Biochemist: Which surface of the target does the binder cover?

Structural biologist: A largely helical face toward the amino end of CG31294, a Drosophila protein. The binder is an 88-residue minibinder. Every structure and outcome here comes from a prediction model, and real binding may differ.

Biochemist: The target sequence is MHEHQHEQLHEDFLAQPSKVNDLMKFISDIANANKMELGNCEYRRTMYDKAIEFYSRGLDYITDTPVLFCNRALCYIKKRDFKRALMDLEHVLNDLDQKCLRAWLYKAGALKRLNNEAGFEECIDNARRFNRANLAYVDVFLEKMRSDF

The starting binder, our first template, is MRRRLSYEELVEQALRRFRRIVLAIIPGGLDEEDAELKAERIADPEIREAALAMVEAYYSGDKEDFIERAVELFEVILEKAVERERRR

Modelled complex:
Amino acid sequence: MHEHQHEQLHEDFLAQPSKVNDLMKFISDIANANKMELGNCEYRRTMYDKAIEFYSRGLDYITDTPVLFCNRALCYIKKRDFKRALMDLEHVLNDLDQKCLRAWLYKAGALKRLNNEAGFEECIDNARRFNRANLAYVDVFLEKMRSDF
Amino acid sequence: MRRRLSYEELVEQALRRFRRIVLAIIPGGLDEEDAELKAERIADPEIREAALAMVEAYYSGDKEDFIERAVELFEVILEKAVERERRR
């Protein structure tokens, strides 16, 4: 098999946009998923700076995943860096998924720690409004948050 | 007799094999050495070499290099699928 046959096979694959997109999506998801697992491991070890580094590397590959932003925001909250946590959470809510329950609840918690009671109440109202099928979970989260704060 | 697979079917077969190989190496590896050991278990020497290059690129932190090496691994897998089908 000569060199031009390899080039033709490559060109034939590239002419299938849906297959190229499937391949590229998978590669990006792999980078994101692996960095999430490494970040979660460091988070469980309370190594929040390391966890942030892994989540940030995952976001270099996939920039539109609420899960990585929420995970990084939780690390910032544990470090008491509420401003950076809010930046990530507001990005999720404004640009990615306005209904994201984790983002509303983590934002509520951060605002509570900043003594912004009005902002806290608004976030809880929005968490309930956008997630009516999950109201029991919101209530459990609120109980857990109050006991941890 | 089995019917011959179309090119589109061979692409899907290669994608499934590629995903399986990558998932066995990268998500299962906690660091580069562990991922390299897993890649070295691949029997086909051309696929093994491409997988090792992909692992090195992944842990280097160079996003574009990782993407390029991963695409090259897929292309080797696809070439082998096409060659195998031609010999049937």

Each round edits the template, the best design so far, and is compared with it. What about valine in place of the binder's Ala70?

Structural biologist: That is in helix 4. The template has no reliable docking position, so I can't assign the alanine any contacts. Valine is predicted to weaken binding, and the placement remains uncertain.

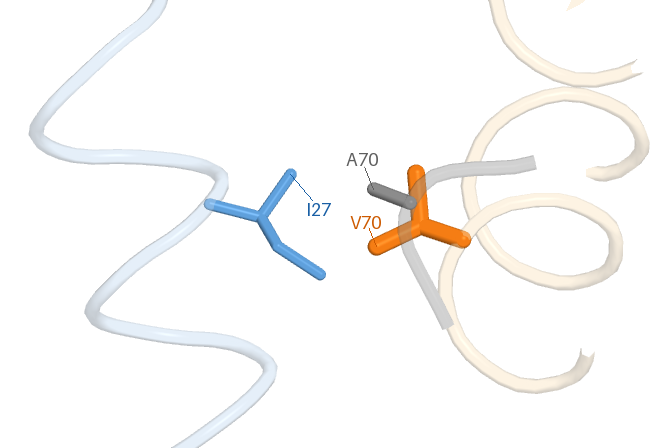
Valine in place of Ala70 near the target's Ile27, with the old side chain gray, the new one orange and target residues blue. These views use one predicted model apiece and draw its polar contacts as dashes; the discussion ignores those that don't recur across predictions.

Biochemist: Next, methionine in place of Leu15, tyrosine in place of Ile26, lysine in place of Phe74 and phenylalanine in place of Glu79?

Structural biologist: These span helix 1, a loop and helix 4, with no known partners. Together they are predicted to weaken binding. Without a settled pose, I can't single out a cause.

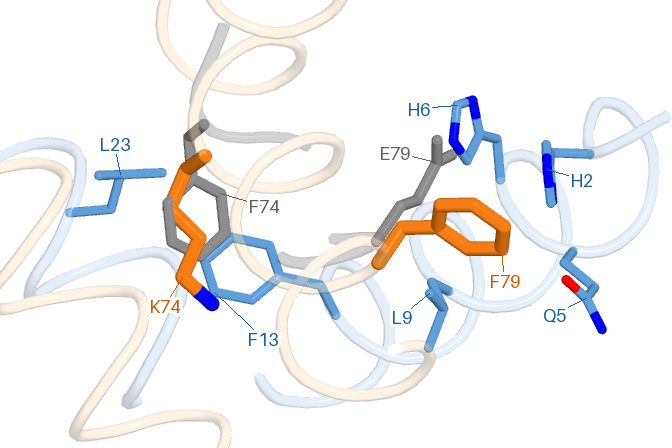
Phenylalanine in place of Glu79 and lysine in place of Phe74, with target residues including His6, Leu9, Phe13 and Leu23.

Biochemist: Methionine in place of Arg19, with arginine in place of Tyr58?

Structural biologist: They sit in helices 1 and 3, their contacts equally unknown. Weaker binding is predicted, again with no trustworthy interface to explain it.

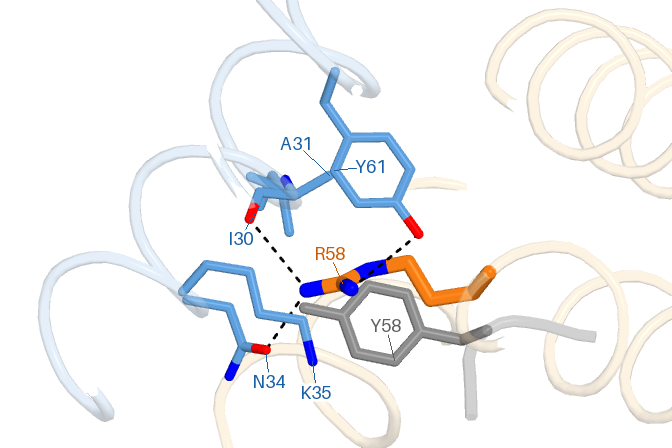
Arginine in place of Tyr58, with the target's Ala31, Asn34, Lys35 and Tyr61.

Biochemist: Isoleucine in place of Val11, and arginine in place of Ile67?

Structural biologist: Neither the helix 1 valine nor the helix 4 isoleucine has an established partner. Predicted binding is about the same, and the docking stays unresolved.

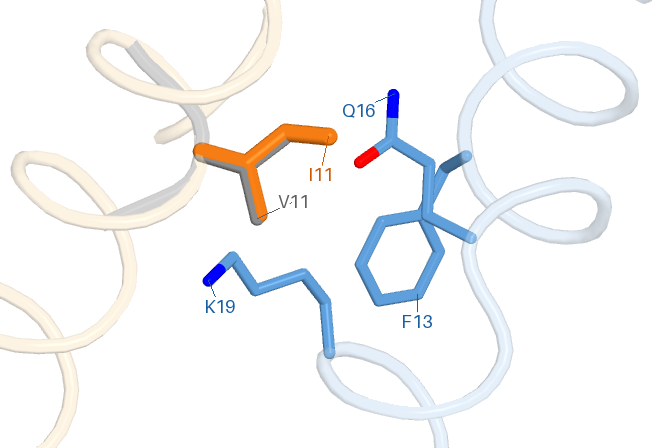
Isoleucine in place of Val11 near the target's Phe13, Gln16 and Lys19, with the old binder laid onto the new pose.

Biochemist: What about arginine in place of Phe18 and methionine in place of Glu83?

Structural biologist: Those are also in helices 1 and 4, with contacts undefined. The pair is predicted to weaken binding. Trading an aromatic ring for a charge could cost hydrophobic packing, but no dependable pose supports that guess.

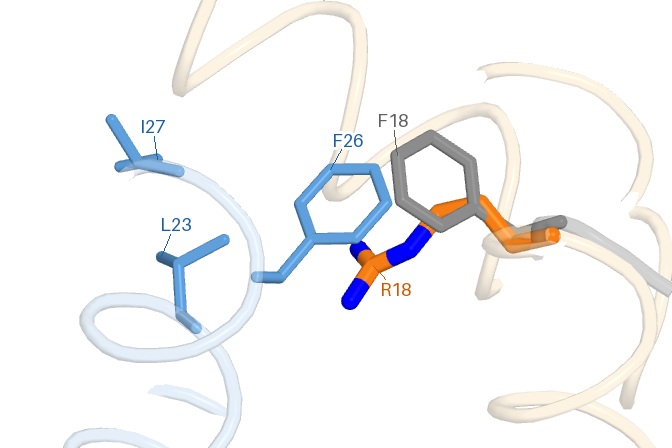
Arginine in place of Phe18, with the target's Leu23, Phe26 and Ile27.

Biochemist: Histidine in place of Tyr7, along with valine in place of Ala70?

Structural biologist: Tyr7 lies early in helix 1, and like Ala70 has no assignable contacts. Binding is expected to weaken, with the pose still unclear. Valine alone went the same way, so histidine needn't be responsible.

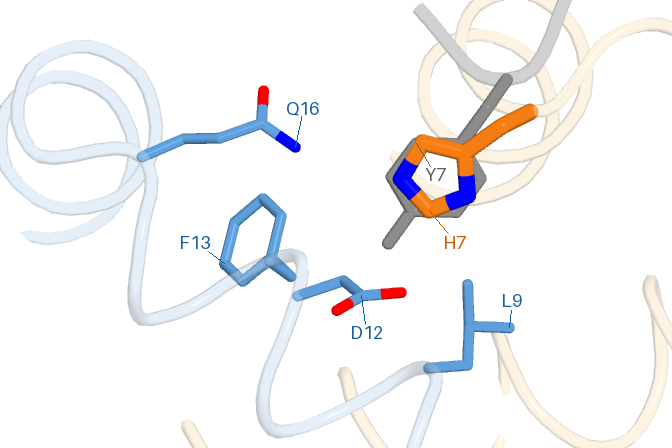
Histidine in place of Tyr7, with the target's Leu9, Asp12, Phe13 and Gln16.

Biochemist: And leucine in place of Ala70?

Structural biologist: The alanine's partners are still unknown. Leucine leaves predicted binding roughly unchanged and the binder unplaced. Since it is larger than valine, bulk alone doesn't explain valine's result.

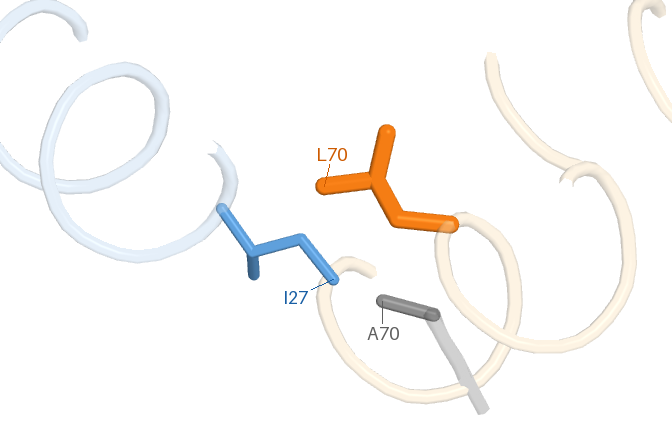
Leucine in place of Ala70, near the target's Ile27.

Biochemist: Lysine in place of Gly28, with glutamine in place of Ile67?

Structural biologist: Gly28 is in the loop after helix 1, and neither residue has defined contacts. This pair is predicted to strengthen binding greatly, and becomes the template. The binder now docks convincingly, with Lys28 against the target's Glu37 and Gln67 against its Met24 and Ile27. Lysine may suit its acidic neighbour, while glutamine may suit a partly exposed edge, but I can't divide the credit.

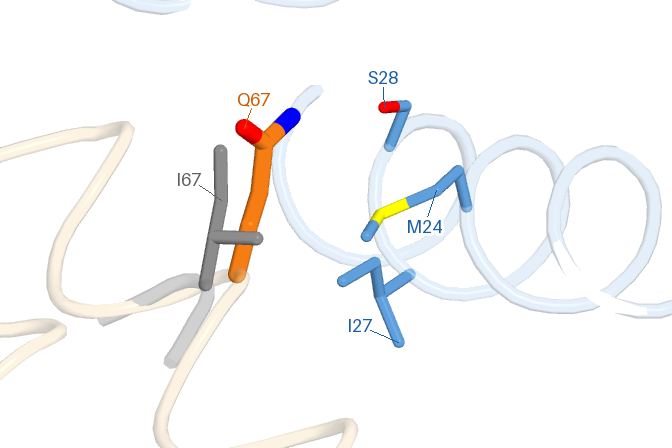
Glutamine in place of Ile67, with the target's Met24, Ile27 and Ser28.

Biochemist: Leucine in place of Val71?

Structural biologist: This helix 4 valine only grazes the target's Leu23 and Met24. The edit is predicted to strengthen binding, so it is carried forward. Leu71 reaches the target's Phe13, suggesting that the longer side chain fills a hydrophobic gap. Elsewhere, the binder's Leu15 picks up the target's Leu23, while its Val22 leaves the target's Ile30.

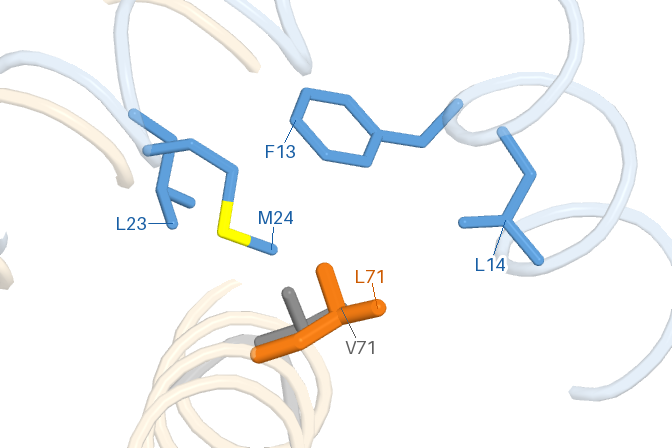
Leucine in place of Val71, with the target's Phe13, Leu14, Leu23 and Met24.

Biochemist: Phenylalanine in place of the binder's Leu30, and methionine in place of Ala70?

Structural biologist: Leu30, in the loop, just brushes the target's Leu38, and Ala70 rests on its Ile27. The prediction is much weaker binding, and the well-defined pose disappears. Either larger side chain might crowd the interface. Leucine at position 70 made little difference earlier, though that template had no settled fit to disturb.

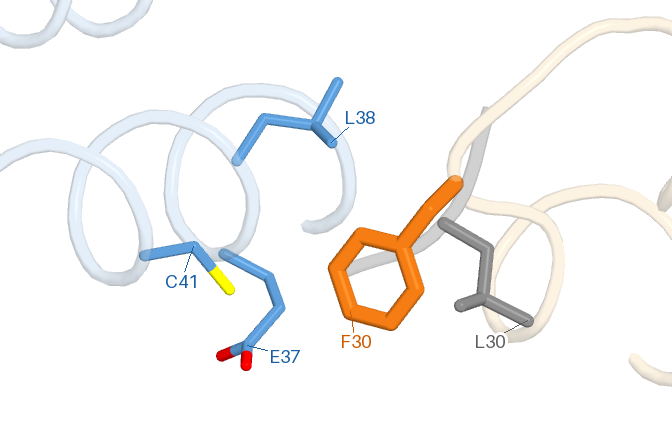
Phenylalanine in place of Leu30, with the target's Glu37, Leu38 and Cys41.

Biochemist: Now alanine in place of Tyr7, tyrosine in place of Phe66, alanine in place of Ile77 and lysine in place of Glu79?

Structural biologist: Tyr7 lies against the target's Asp12 and hydrogen-bonds to the backbone of its Phe13. In helix 4, Phe66 contacts the target's Ile27 and Tyr61, Glu79 meets its His6, and Ile77 has no lasting partner there. The set is predicted to strengthen binding, and all four edits enter the template.

Tyr66 keeps the ring's contacts and adds a hydrogen bond to the backbone of the target's Ile27. Lys79 stays on His6 and forms a salt bridge with the target's Glu3. Ala7 only skims the target's Leu9, and Ala77 makes no consistent contact. Packing also shifts, with the target's Phe13 meeting the binder's Leu15 instead of Leu71, and the binder's Val22 regaining the target's Ile30. The new polar bonds plausibly help, but neither is isolated.

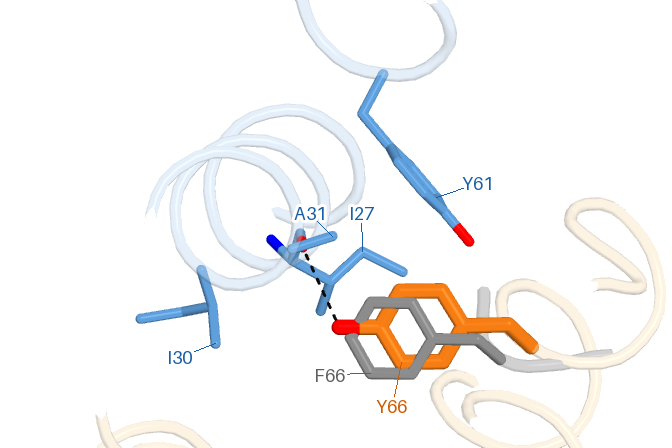
Tyrosine in place of Phe66, with the target's Ile27, Ile30, Ala31 and Tyr61.

Biochemist: Alanine in place of the binder's Leu23, valine in place of Ile26, phenylalanine in place of Tyr66 and arginine in place of Lys79?

Structural biologist: Leu23, in helix 1, covers the target's Phe26 and Ile30, and Ile26 lies on its Ile30 and Asn34. Tyr66 and Lys79 make the bonds I just described. These edits are predicted to weaken binding. Ala23 hardly reaches Ile30, although Val26 keeps both partners. Phe66 loses the hydrogen bond, and Arg79, despite its positive charge, loses the salt bridge. The binder's Val22 and Leu71 also give up contact with the target's Ile30 and Leu14, respectively. Any of these losses could contribute.

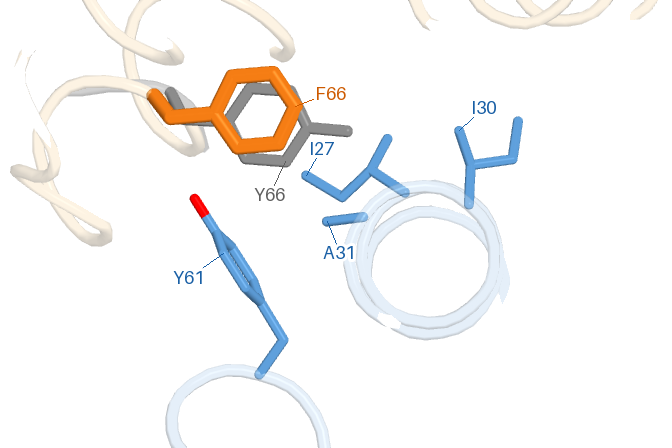
Phenylalanine in place of Tyr66, with the target's Ile27, Ile30, Ala31 and Tyr61.

Biochemist: Aspartate in place of Glu8, and serine in place of Ala43?

Structural biologist: Glu8 in helix 1 and Ala43 in a loop make no persistent contact with the target. Predicted binding hardly moves. The replacements don't engage it either, which probably explains why.

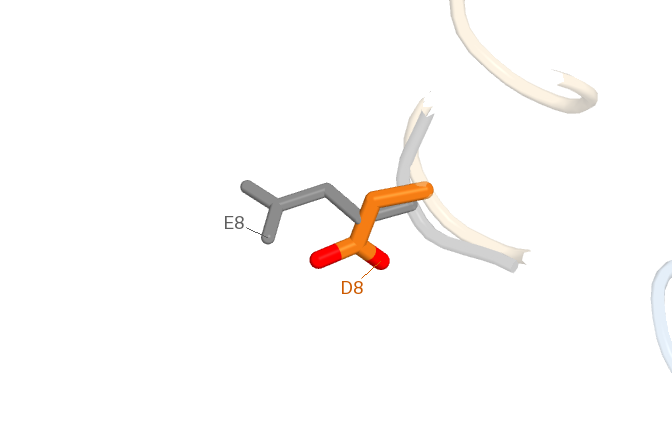
Aspartate in place of Glu8, with no target residue close enough to draw.

Biochemist: Glycine in place of Asp65?

Structural biologist: This helix 4 aspartate has no regular partner on the target. The edit is predicted to leave binding about level, so the template stands. Glycine doesn't engage the target either. The binder's Tyr58 and Tyr66 gain contacts with the target's Ala31, and its Arg86 hydrogen-bonds to the target's Gln5, without evident benefit.

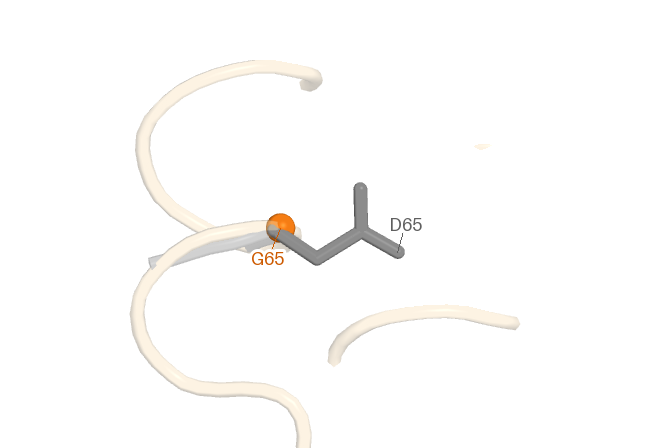
Glycine in place of Asp65, with no target residue near enough to show.

Biochemist: Threonine in place of Val11, with serine in place of Ala43?

Structural biologist: Val11 leans on the target's Phe13, while Ala43 is off the interface. No real change in binding is predicted. The more polar Thr11 scarcely meets Phe13, so that contact seems dispensable. In the binder's loop, backbone hydrogen bonding to the target's Asn34 shifts from Pro27 to Ile26 and Gly29, and Lys28 leaves the target's Glu37.

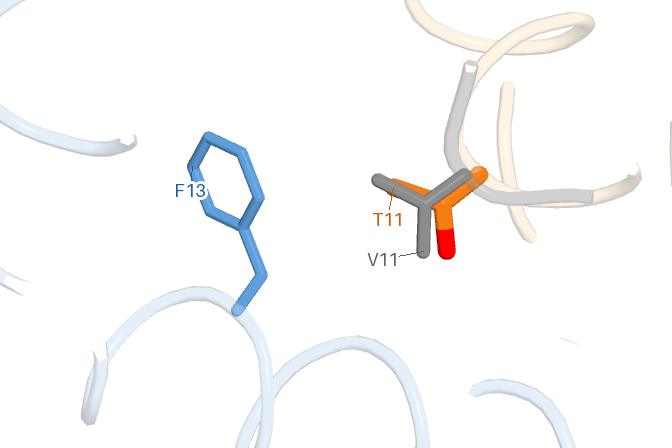
Threonine in place of Val11, beside the target's Phe13.

Biochemist: Tryptophan in place of Tyr58, and leucine in place of Phe74?

Structural biologist: Tyr58 nestles among the target's Ala31, Asn34, Lys35 and Tyr61, hydrogen-bonding to Asn34. Phe74 sits against its His10, Phe13 and Leu23. Binding is predicted to weaken sharply, and the binder no longer docks reliably. Tryptophan is bulkier and lacks the hydroxyl, while leucine offers less surface than phenylalanine. Either could spoil the fit.

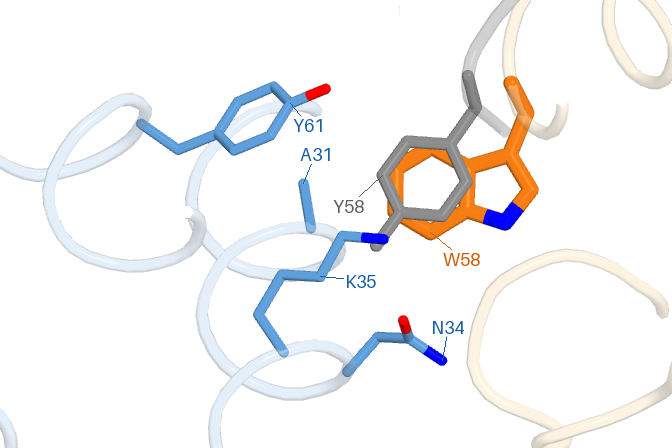
Tryptophan in place of Tyr58, with the target's Ala31, Asn34, Lys35 and Tyr61.

Biochemist: And serine in place of Ala43 by itself?

Structural biologist: The alanine has no stable contact with the target. Predicted binding is essentially unchanged, and serine stays off the interface too. The same loop shifts around the target's Asn34 and Glu37 appear, so they don't require Thr11 and seem to cost little.

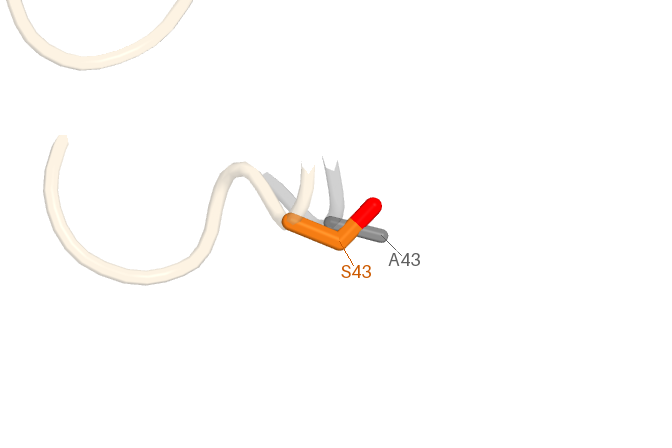
Serine in place of Ala43, with no target residue within drawing range.

Biochemist: Which design is best overall?

Structural biologist: The standing template, carrying Ala7, Lys28, Tyr66, Gln67, Leu71, Ala77 and Lys79. It has a well-defined modelled interface and is predicted to bind far more strongly than the start.

Its sequence is MRRRLSAEELVEQALRRFRRIVLAIIPKGLDEEDAELKAERIADPEIREAALAMVEAYYSGDKEDYQERALELFEVALKKAVERERRR

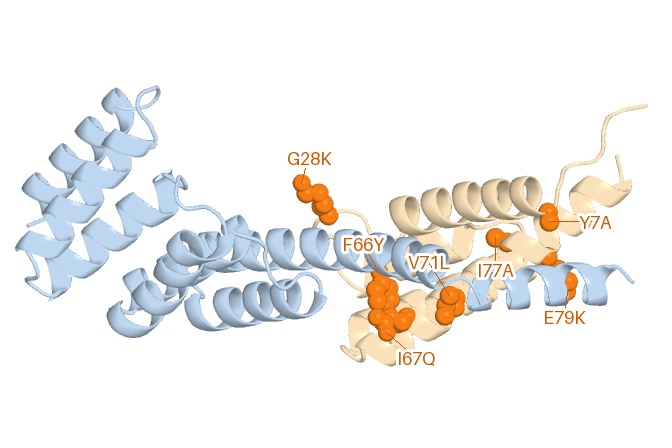
The whole final complex, with the target pale blue, the binder pale orange and side chains that differ from the start as orange spheres.

Biochemist: So what does this target want from a binder?

Structural biologist: The predictions favor a hydrophobic centre with polar bonds around it. The binder's Phe18, Val22 and Leu23 cover the target's patch of Leu23, Phe26, Ile27 and Ile30. Its Leu71 lies on the target's Leu14, Leu23 and Met24, and Phe74 adds an aromatic ring against His10 and Phe13. Leucine at position 71 is the one gain traced to a single edit.

Around that centre, they favor binder tyrosines at 58 and 66, which both pack and hydrogen-bond, lysine at 79 facing the target's Glu3, and Lys28 together with Gln67. The binder's loop backbone also bonds to the target's Asn34.

They disfavor enlarging binder positions 30 and 70 together, replacing Tyr58 and Phe74 together, or trimming the binder's Leu23 while giving up the polar bonds at 66 and 79. Those cautions rest on combined edits. The edits at binder positions 8, 43 and 65, which lack steady target contacts, offer no predicted gain.